The site on this target, a DUF447 domain-containing protein from Planctomycetota, posed a problem of mixed chemistry. Nonpolar helical surfaces lay beside charged loops and exposed backbone groups, so a binder had to cover the greasy patches while replacing the hydrogen bonds that polar groups would otherwise make with water. All structures and changes in binding described here came from computation, not experiment.

Target sequence: MILEAIVTTNQEDGSPNVSPMGPEVCDSGNWSEFVLKPYTSSKTYMNLKRDGKGVLHISDDVMLLACSAINLWAEEPSFVKIPEVDGHVLENVCQWFEFEVMSLDDSQERTRIECQVTQQGKFREFFGFNRAKHAVLEAAILATRTKFIPSSEILGQIKHLKLVVEKTAGEQETRAFELLEQFIAAQLGGCC

Starting minibinder, 64 residues: HRPLTKYERIALAVARAEAEGSSPEVIKDLRKMLERNIGAPDDDGNADVNEDALKYWGFDYYER

This is the structural model for those sequences.
């Protein structure tokens, strides 16, 4: 089973790197161990190879997910100091899991990194299923694919997701979706 | 014609949002993002997205 999550790692200067990640987790909901599959050219891979640790975050904050995916921030992400946690814990998340790298197979460009949870915490419950939150997540994923998928297909998928947002979104989901919509449109129009 | 820079693509997003009558909150967010990227280095158009997200979600499309 693959979740959609956010991983923080330390850069060489100690500053946080914030990245969306799809951890492979056990179907039982035991998250003591999970797998990350970053490419060797990613910052997350380089930081994990150097430091052997990071923080996995589960969040329903779709604005956080959107901004992390496009690496554009109206305001810097907020972090919380947690005693005995070396990694950067994001403030606006449901749960966090500090982890260590147990093994790293970089024999291929897509790596396999086996991780073990060393500490964890919970700030709040996950909101539950909301179709607009899922539509924002899908739009954030589409923003990473604009170079691989024809513009007409991207825009067609956005149009379908927009109908879901219009029917089921609150204010935060609408704001995040509109942001991604404008970002994607600008990417598709950027080669004139 | 050349590819737009990161700053120019954010500026285009602001202009589109204003013309289309996007919510004031979205226009404000995009304008803050534009301001924070003043003087950003030119790029090949890949640096708009998080490179880790591109290399995780973007490339995953073809591996599945």
């Amino acid at each position: 089973m693959i979740l959609e999550a956010i991983v923080t790692t330390n850069q060489e200067d100690g500053s946080p790197n914030v990245s969306p990640m799809g951890p492979e987790v056990c179907d039982s909901g035991n998250w003591s161990e999970f797998v990350l599959k970053p490419y060797t050219s990613s910052k997350t891979y380089m930081n994990l190879k150097r430091d052997g640790k990071g923080v996995l975050h589960i969040s329903d904050d779709v604005m956080l997910l959107a901004c992390s995916a496009i690496n554009l921030w109206a305001e810097e992400p907020s972090f919380v100091k947690i005693p005995e946690v070396d990694g950067h814990v994001l403030e606006n998340v449901c749960q966090w899991f500090e982890f260590e790298v147990m093994s790293l197979d970089d024999s291929q460009e897509r790596t396999r990194i086996e991780c073990q949870v060393t500490q964890q915490g919970k700030f709040r419950e996950f909101f539950g299923f909301n179709r607009a939150k899922h539509a924002v997540l899908e739009a954030a994923i589409l923003a990473t694919r604009t170079k691989f998928i024809p513009s007409s297909e991207i825009l067609g998928q956005i149009k379908h997701l927009k109908l879901v947002v219009e029917k089921t979104a609150g204010e935060q989901e609408t704001r995040a979706f509109e942001l991604l919509e404008q970002f994607i449109a600008a990417q598709l129009g950027g080669c004139c | 014609h050349r590819p737009l820079t990161k700053y120019e693509r954010i500026a285009l997003a602001v202009a589109r949002a204003e013309a289309e009558g996007s919510s004031p909150e979205v226009i404000k967010d995009l304008r803050k993002m534009l301001e924070r990227n003043i003087g950003a280095p030119d790029d090949d158009g890949n640096a708009d997205v998080n490179e880790d997200a591109l290399k995780y979600w973007g490339f995953d499309y073809y591996e599945r």

The binder met the target mainly through its second and third helices. Each candidate carried one mutation and was compared with the baseline, the best design up to that point.

## Candidate 1: Asp29

Isoleucine in place of Asp29 outperformed the starting design in silico. In the second helix, aspartate had touched target Ala74 and formed a salt bridge with Arg175. Isoleucine instead lay against target Leu72, Trp73, Ala74 and Leu179, and the binder shifted. Covering this nonpolar patch was probably worth more than the charge pair. The mutation was kept.

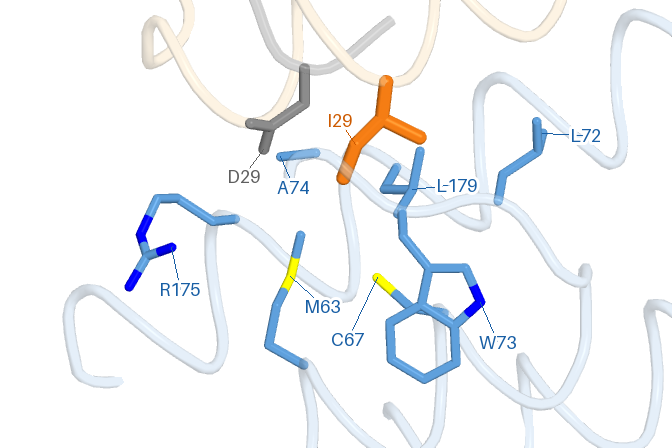
Isoleucine (orange) in place of Asp29 (gray), with target residues in blue, including Leu72, Trp73, Ala74, Arg175 and Leu179. Here and below, any dashes link polar atoms that lie close in one sampled model; the discussion ignores those that don't recur across predictions.

## Candidate 2: Leu30

Aspartate in place of Leu30 scored far below the baseline. This second-helix leucine had rested on target Leu179 and Gln182, whereas the mutant could not be placed reliably. A likely cause was the cost of burying a carboxylate against hydrocarbon.

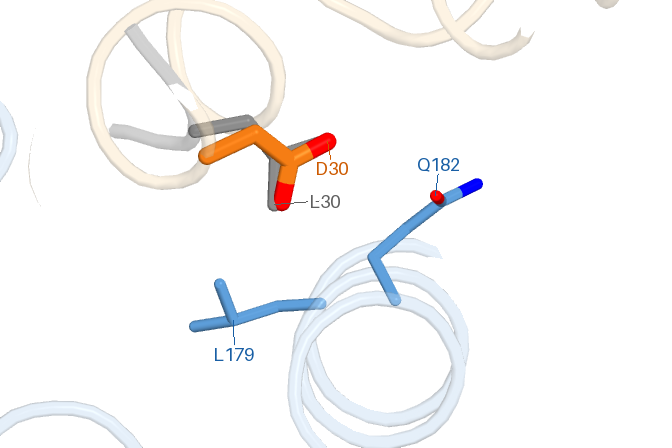
Aspartate in place of Leu30, with target Leu179 and Gln182.

## Candidate 3: Asp52

With leucine in place of Asp52, the design was predicted to bind far worse. From the third helix, aspartate had hydrogen-bonded to target Asn17 and Thr44 and to the backbone of Lys43 and Thr44. Leucine found no lasting contact and the binder moved, suggesting that this polar network anchored it.

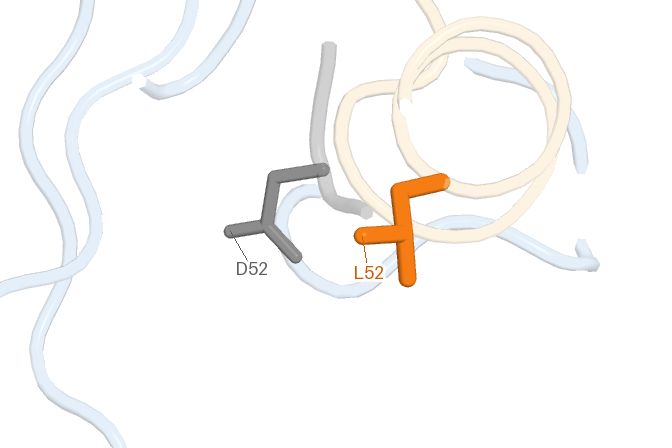
Leucine in place of Asp52, with the old binder overlaid on the new pose and no target residue near enough to draw.

## Candidate 4: Lys28

Arginine in place of Lys28 scored level with the baseline and was not kept. This second-helix position still touched target Ala74 but lost a hydrogen bond to its backbone and a salt bridge with Glu75. Those polar links apparently contributed little.

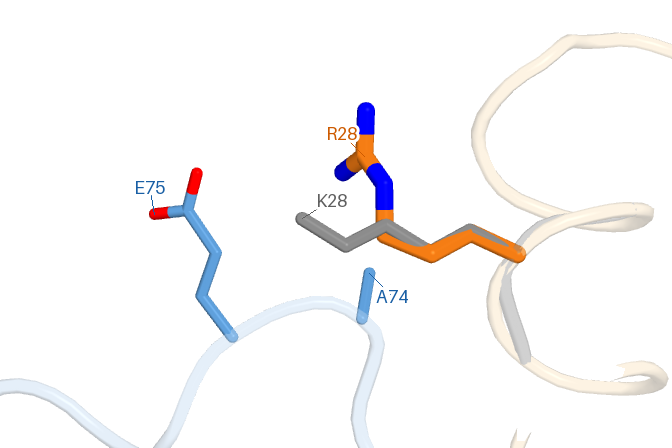
Arginine in place of Lys28, with target Ala74 and Glu75.

## Candidate 5: Met33

Phenylalanine in place of Met33 was computed to be favorable and entered the baseline. Methionine, in the second helix, had contacted target Leu72 and Phe183. The ring retained both and reached Ala186. A flat aromatic face may have suited this nonpolar surface better than a flexible chain.

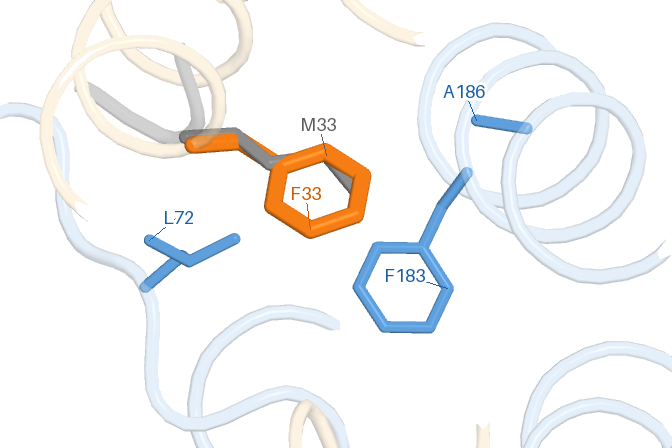
Phenylalanine in place of Met33, with target Leu72, Phe183 and Ala186.

## Candidate 6: Gly45

Glutamate in place of Gly45 left predicted binding about unchanged. The loop glycine had grazed target Gln187, and glutamate only brushed Lys147, forming no salt bridge despite their opposite charges. Glycine stayed.

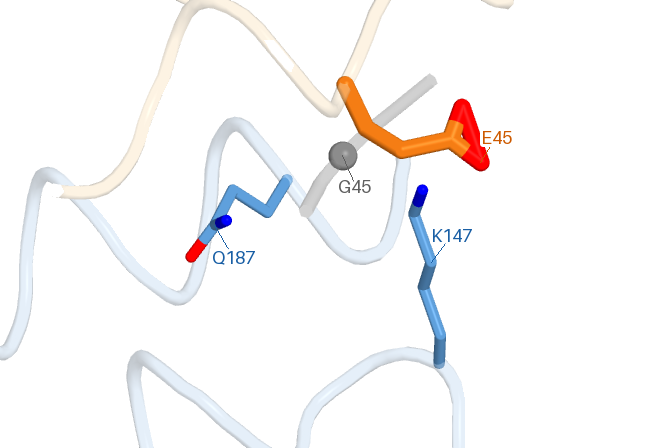
Glutamate in place of Gly45, with target Lys147 and Gln187.

## Candidate 7: Phe33

Tryptophan in place of Phe33 roughly matched the baseline in silico. Both rings lay against target Leu72, Phe183 and Ala186, so the larger one seemed to fit without finding anything new. Phenylalanine was retained.

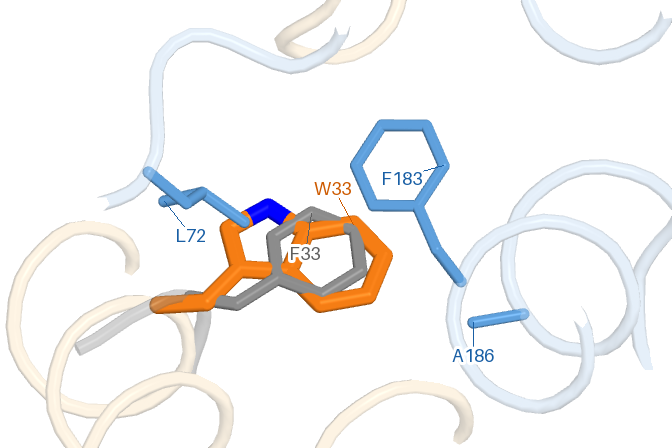
Tryptophan in place of Phe33, with target Leu72, Phe183 and Ala186.

## Candidate 8: Ala53

Glutamine in place of Ala53 underperformed in silico. The third-helix alanine had sat against target Pro20. Glutamine also reached target Ala69, but binder Asn50 lost its packing there, and binder Lys55 lost a hydrogen bond to target Ser41. The longer polar chain may have crowded a tight space.

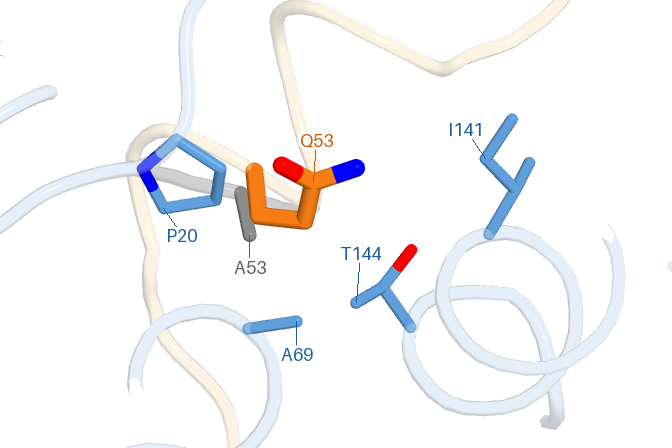
Glutamine in place of Ala53, with target Pro20, Ala69, Ile141 and Thr144.

## Candidate 9: Asp60

Threonine in place of Asp60 scored above the baseline and was carried forward. Late in the third helix, aspartate had only skimmed target Arg110 and Arg145, and threonine was similarly marginal near Ile2 and Arg110. Among other changes, binder Phe59 gained contact with target Arg110, while binder Tyr56 and Trp57 lost hydrogen bonds. These contacts did not clearly explain the gain.

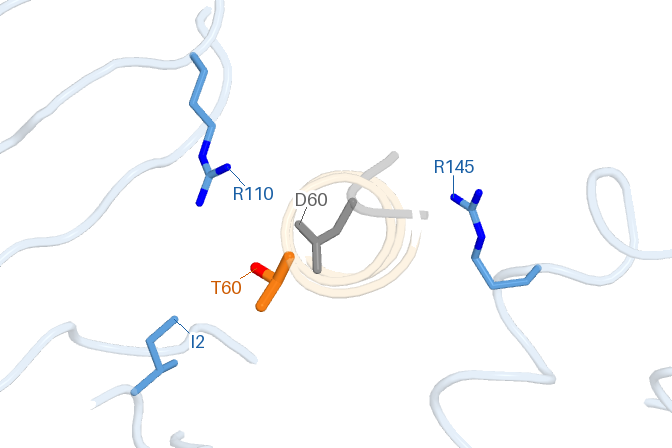
Threonine in place of Asp60, with target Ile2, Arg110 and Arg145.

## Candidate 10: Tyr56

Tryptophan in place of Tyr56 was computed to be unfavorable. The third-helix tyrosine had hydrogen-bonded to target Glu4 and lain against Glu4, Met21 and Gly22. Tryptophan kept a bond to Glu4 and extended to target Pro20, Leu65, Ala69, Leu137 and Ala140. Binder Trp57 already touched most of these in the baseline, so the added bulk may have competed for occupied space.

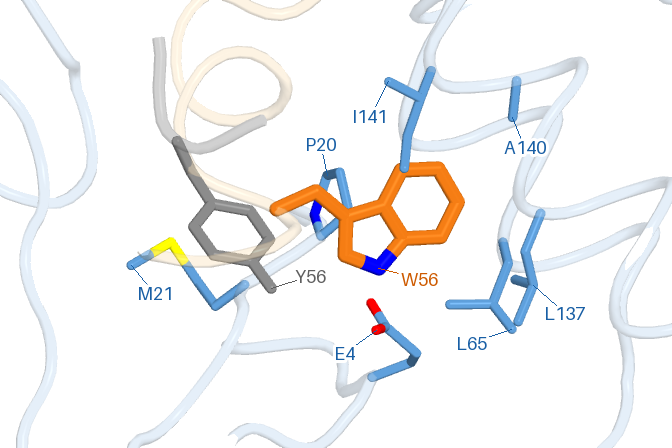
Tryptophan in place of Tyr56, with the old binder overlaid on the new pose, near target Glu4, Pro20, Met21 and Leu137.

## Candidate 11: Trp57

Tyrosine in place of Trp57 gave a design predicted to bind worse. The third-helix indole had hydrogen-bonded to target Glu4 and nestled among Pro20, Leu65, Ala69, Ala140, Ile141 and Thr144. Of these, tyrosine kept only Ile141 and Thr144, adding a backbone hydrogen bond to target Arg145. The smaller ring probably left the pocket underfilled.

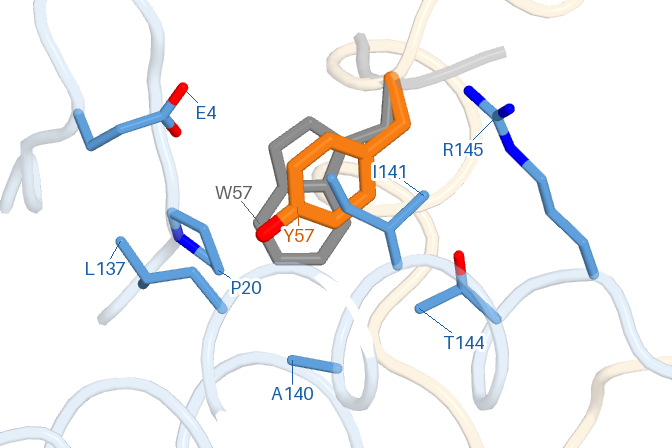
Tyrosine in place of Trp57, with target residues including Glu4, Pro20, Ile141, Thr144 and Arg145.

## Candidate 12: Ala53

Isoleucine in place of Ala53 underperformed by a wide margin in silico. Contact with target Pro20 disappeared, with nothing stable replacing it. The pose changed, and binder Asn50 lost its hydrogen bond to the backbone of target Val18. As with glutamine, there seemed to be too little room.

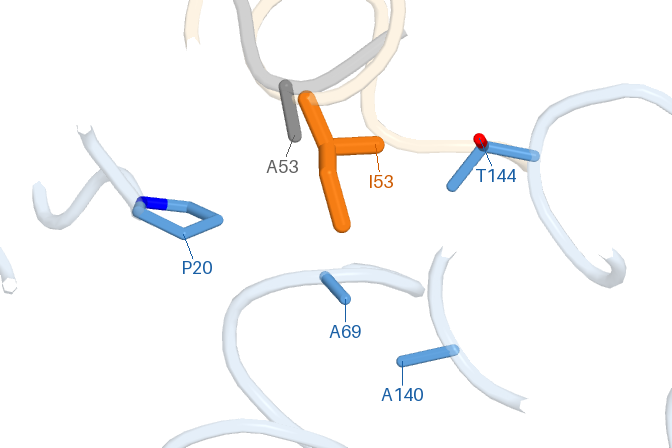
Isoleucine in place of Ala53, with target Pro20, Ala69, Ala140 and Thr144.

## Candidate 13: Gly58

Isoleucine in place of Gly58 scored below the baseline. Glycine, in the third helix, had hardly reached target Arg145, while isoleucine leaned on Phe148. However, binder Asn50 lost its packing on target Ser19, and binder Asp52 lost its hydrogen bond to that serine. The added bulk may have disturbed how the helix sat.

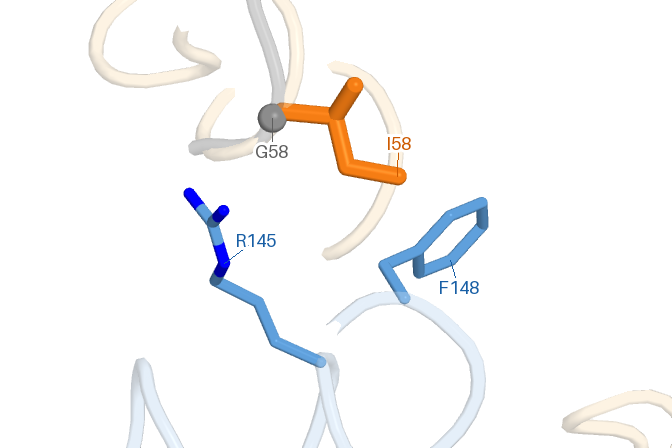
Isoleucine in place of Gly58, with target Arg145 and Phe148.

## Candidate 14: Tyr56

Serine in place of Tyr56 was computed to be unfavorable. It still touched target Met21 but no longer reached Glu4 or Gly22. Together with the tryptophan result, this suggested that tyrosine offered a suitable length without excess bulk.

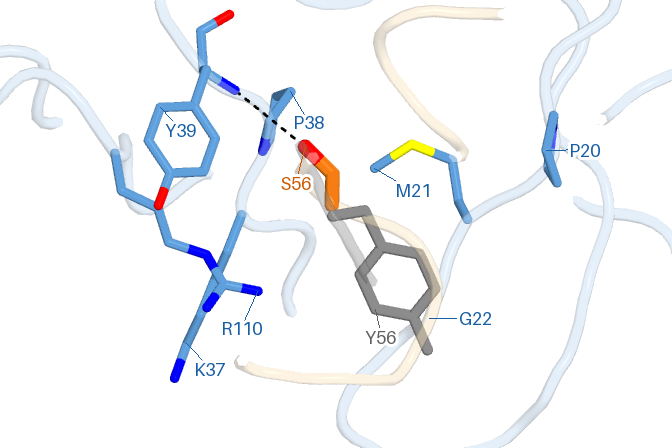
Serine in place of Tyr56, with target residues including Pro20, Met21 and Gly22.

## Candidate 15: Phe59

With leucine in place of Phe59, the design was predicted to bind much worse. The third-helix ring had contacted target Tyr39 and Arg110, and leucine kept only Tyr39. Aromatic faces can pair favorably with arginine, which may explain part of the drop. Binder Asn50 and Tyr56 also lost hydrogen bonds to target Ser19 and Glu4, respectively.

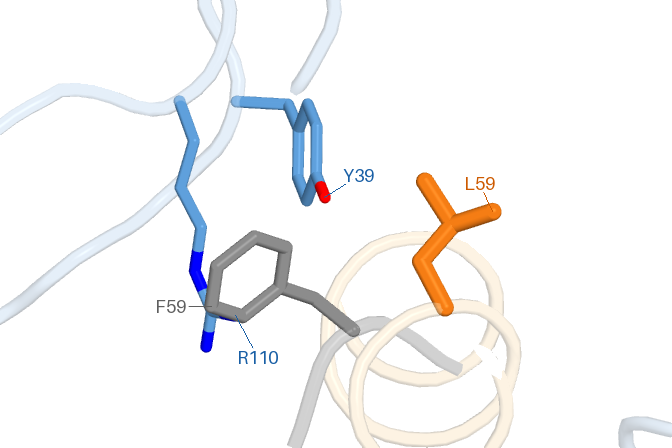
Leucine in place of Phe59, with target Tyr39 and Arg110.

## Candidate 16: Phe33

Isoleucine in place of Phe33 scored far below the baseline. Both residues touched target Leu72 and Phe183 in this comparison, so the contacts did not explain the drop. Possibly the short, branched chain covered that surface less fully than methionine or either ring.

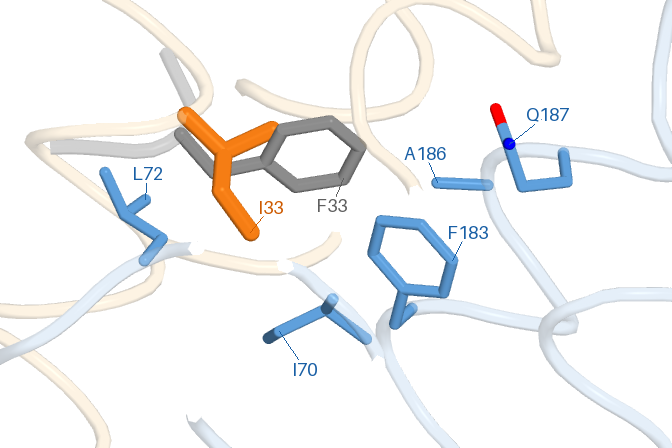
Isoleucine in place of Phe33, with target residues including Leu72, Phe183 and Ala186.

## The resulting design

The best design combined isoleucine in place of Asp29, phenylalanine in place of Met33 and threonine in place of Asp60. It was predicted to bind far better than the start, with a confidently modelled interface.

Final sequence: HRPLTKYERIALAVARAEAEGSSPEVIKILRKFLERNIGAPDDDGNADVNEDALKYWGFTYYER

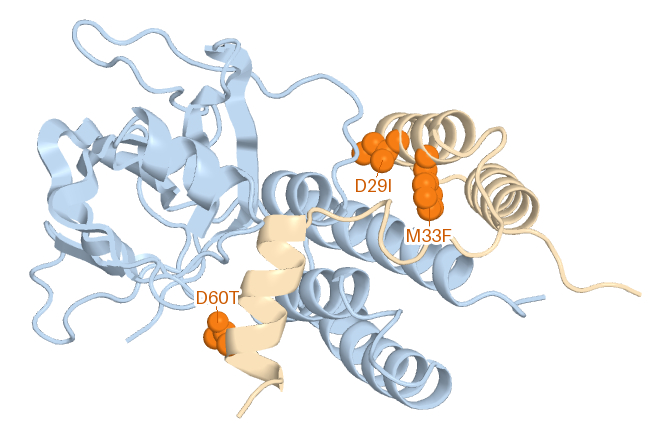
The final complex, with the target pale blue, the binder pale orange and side chains that differ from the start as orange spheres.

## What the predictions favored

On the binder's second helix, the predictions favored nonpolar residues facing target Leu72, Leu179 and Phe183: isoleucine at 29, leucine at 30 and an aromatic ring at 33. On the third, they favored aspartate at 52 for the polar cluster around target Thr44, a small alanine at 53 and glycine at 58. Each nearby binder ring had its own role: Tyr56 reached target Glu4, Trp57 filled the largely nonpolar pocket, and Phe59 met target Tyr39 and Arg110. Threonine was preferred to aspartate at 60 for unclear reasons, while the mutations at 28 and 45 made little difference.

The predictions argued against aspartate at binder positions 29 and 30, isoleucine at 33, a hydrocarbon at 52, added bulk at 53, 56 or 58, and smaller replacements for the rings at 56, 57 and 59. Matching the size and polarity of each part of the site appeared to matter more than touching more of the target.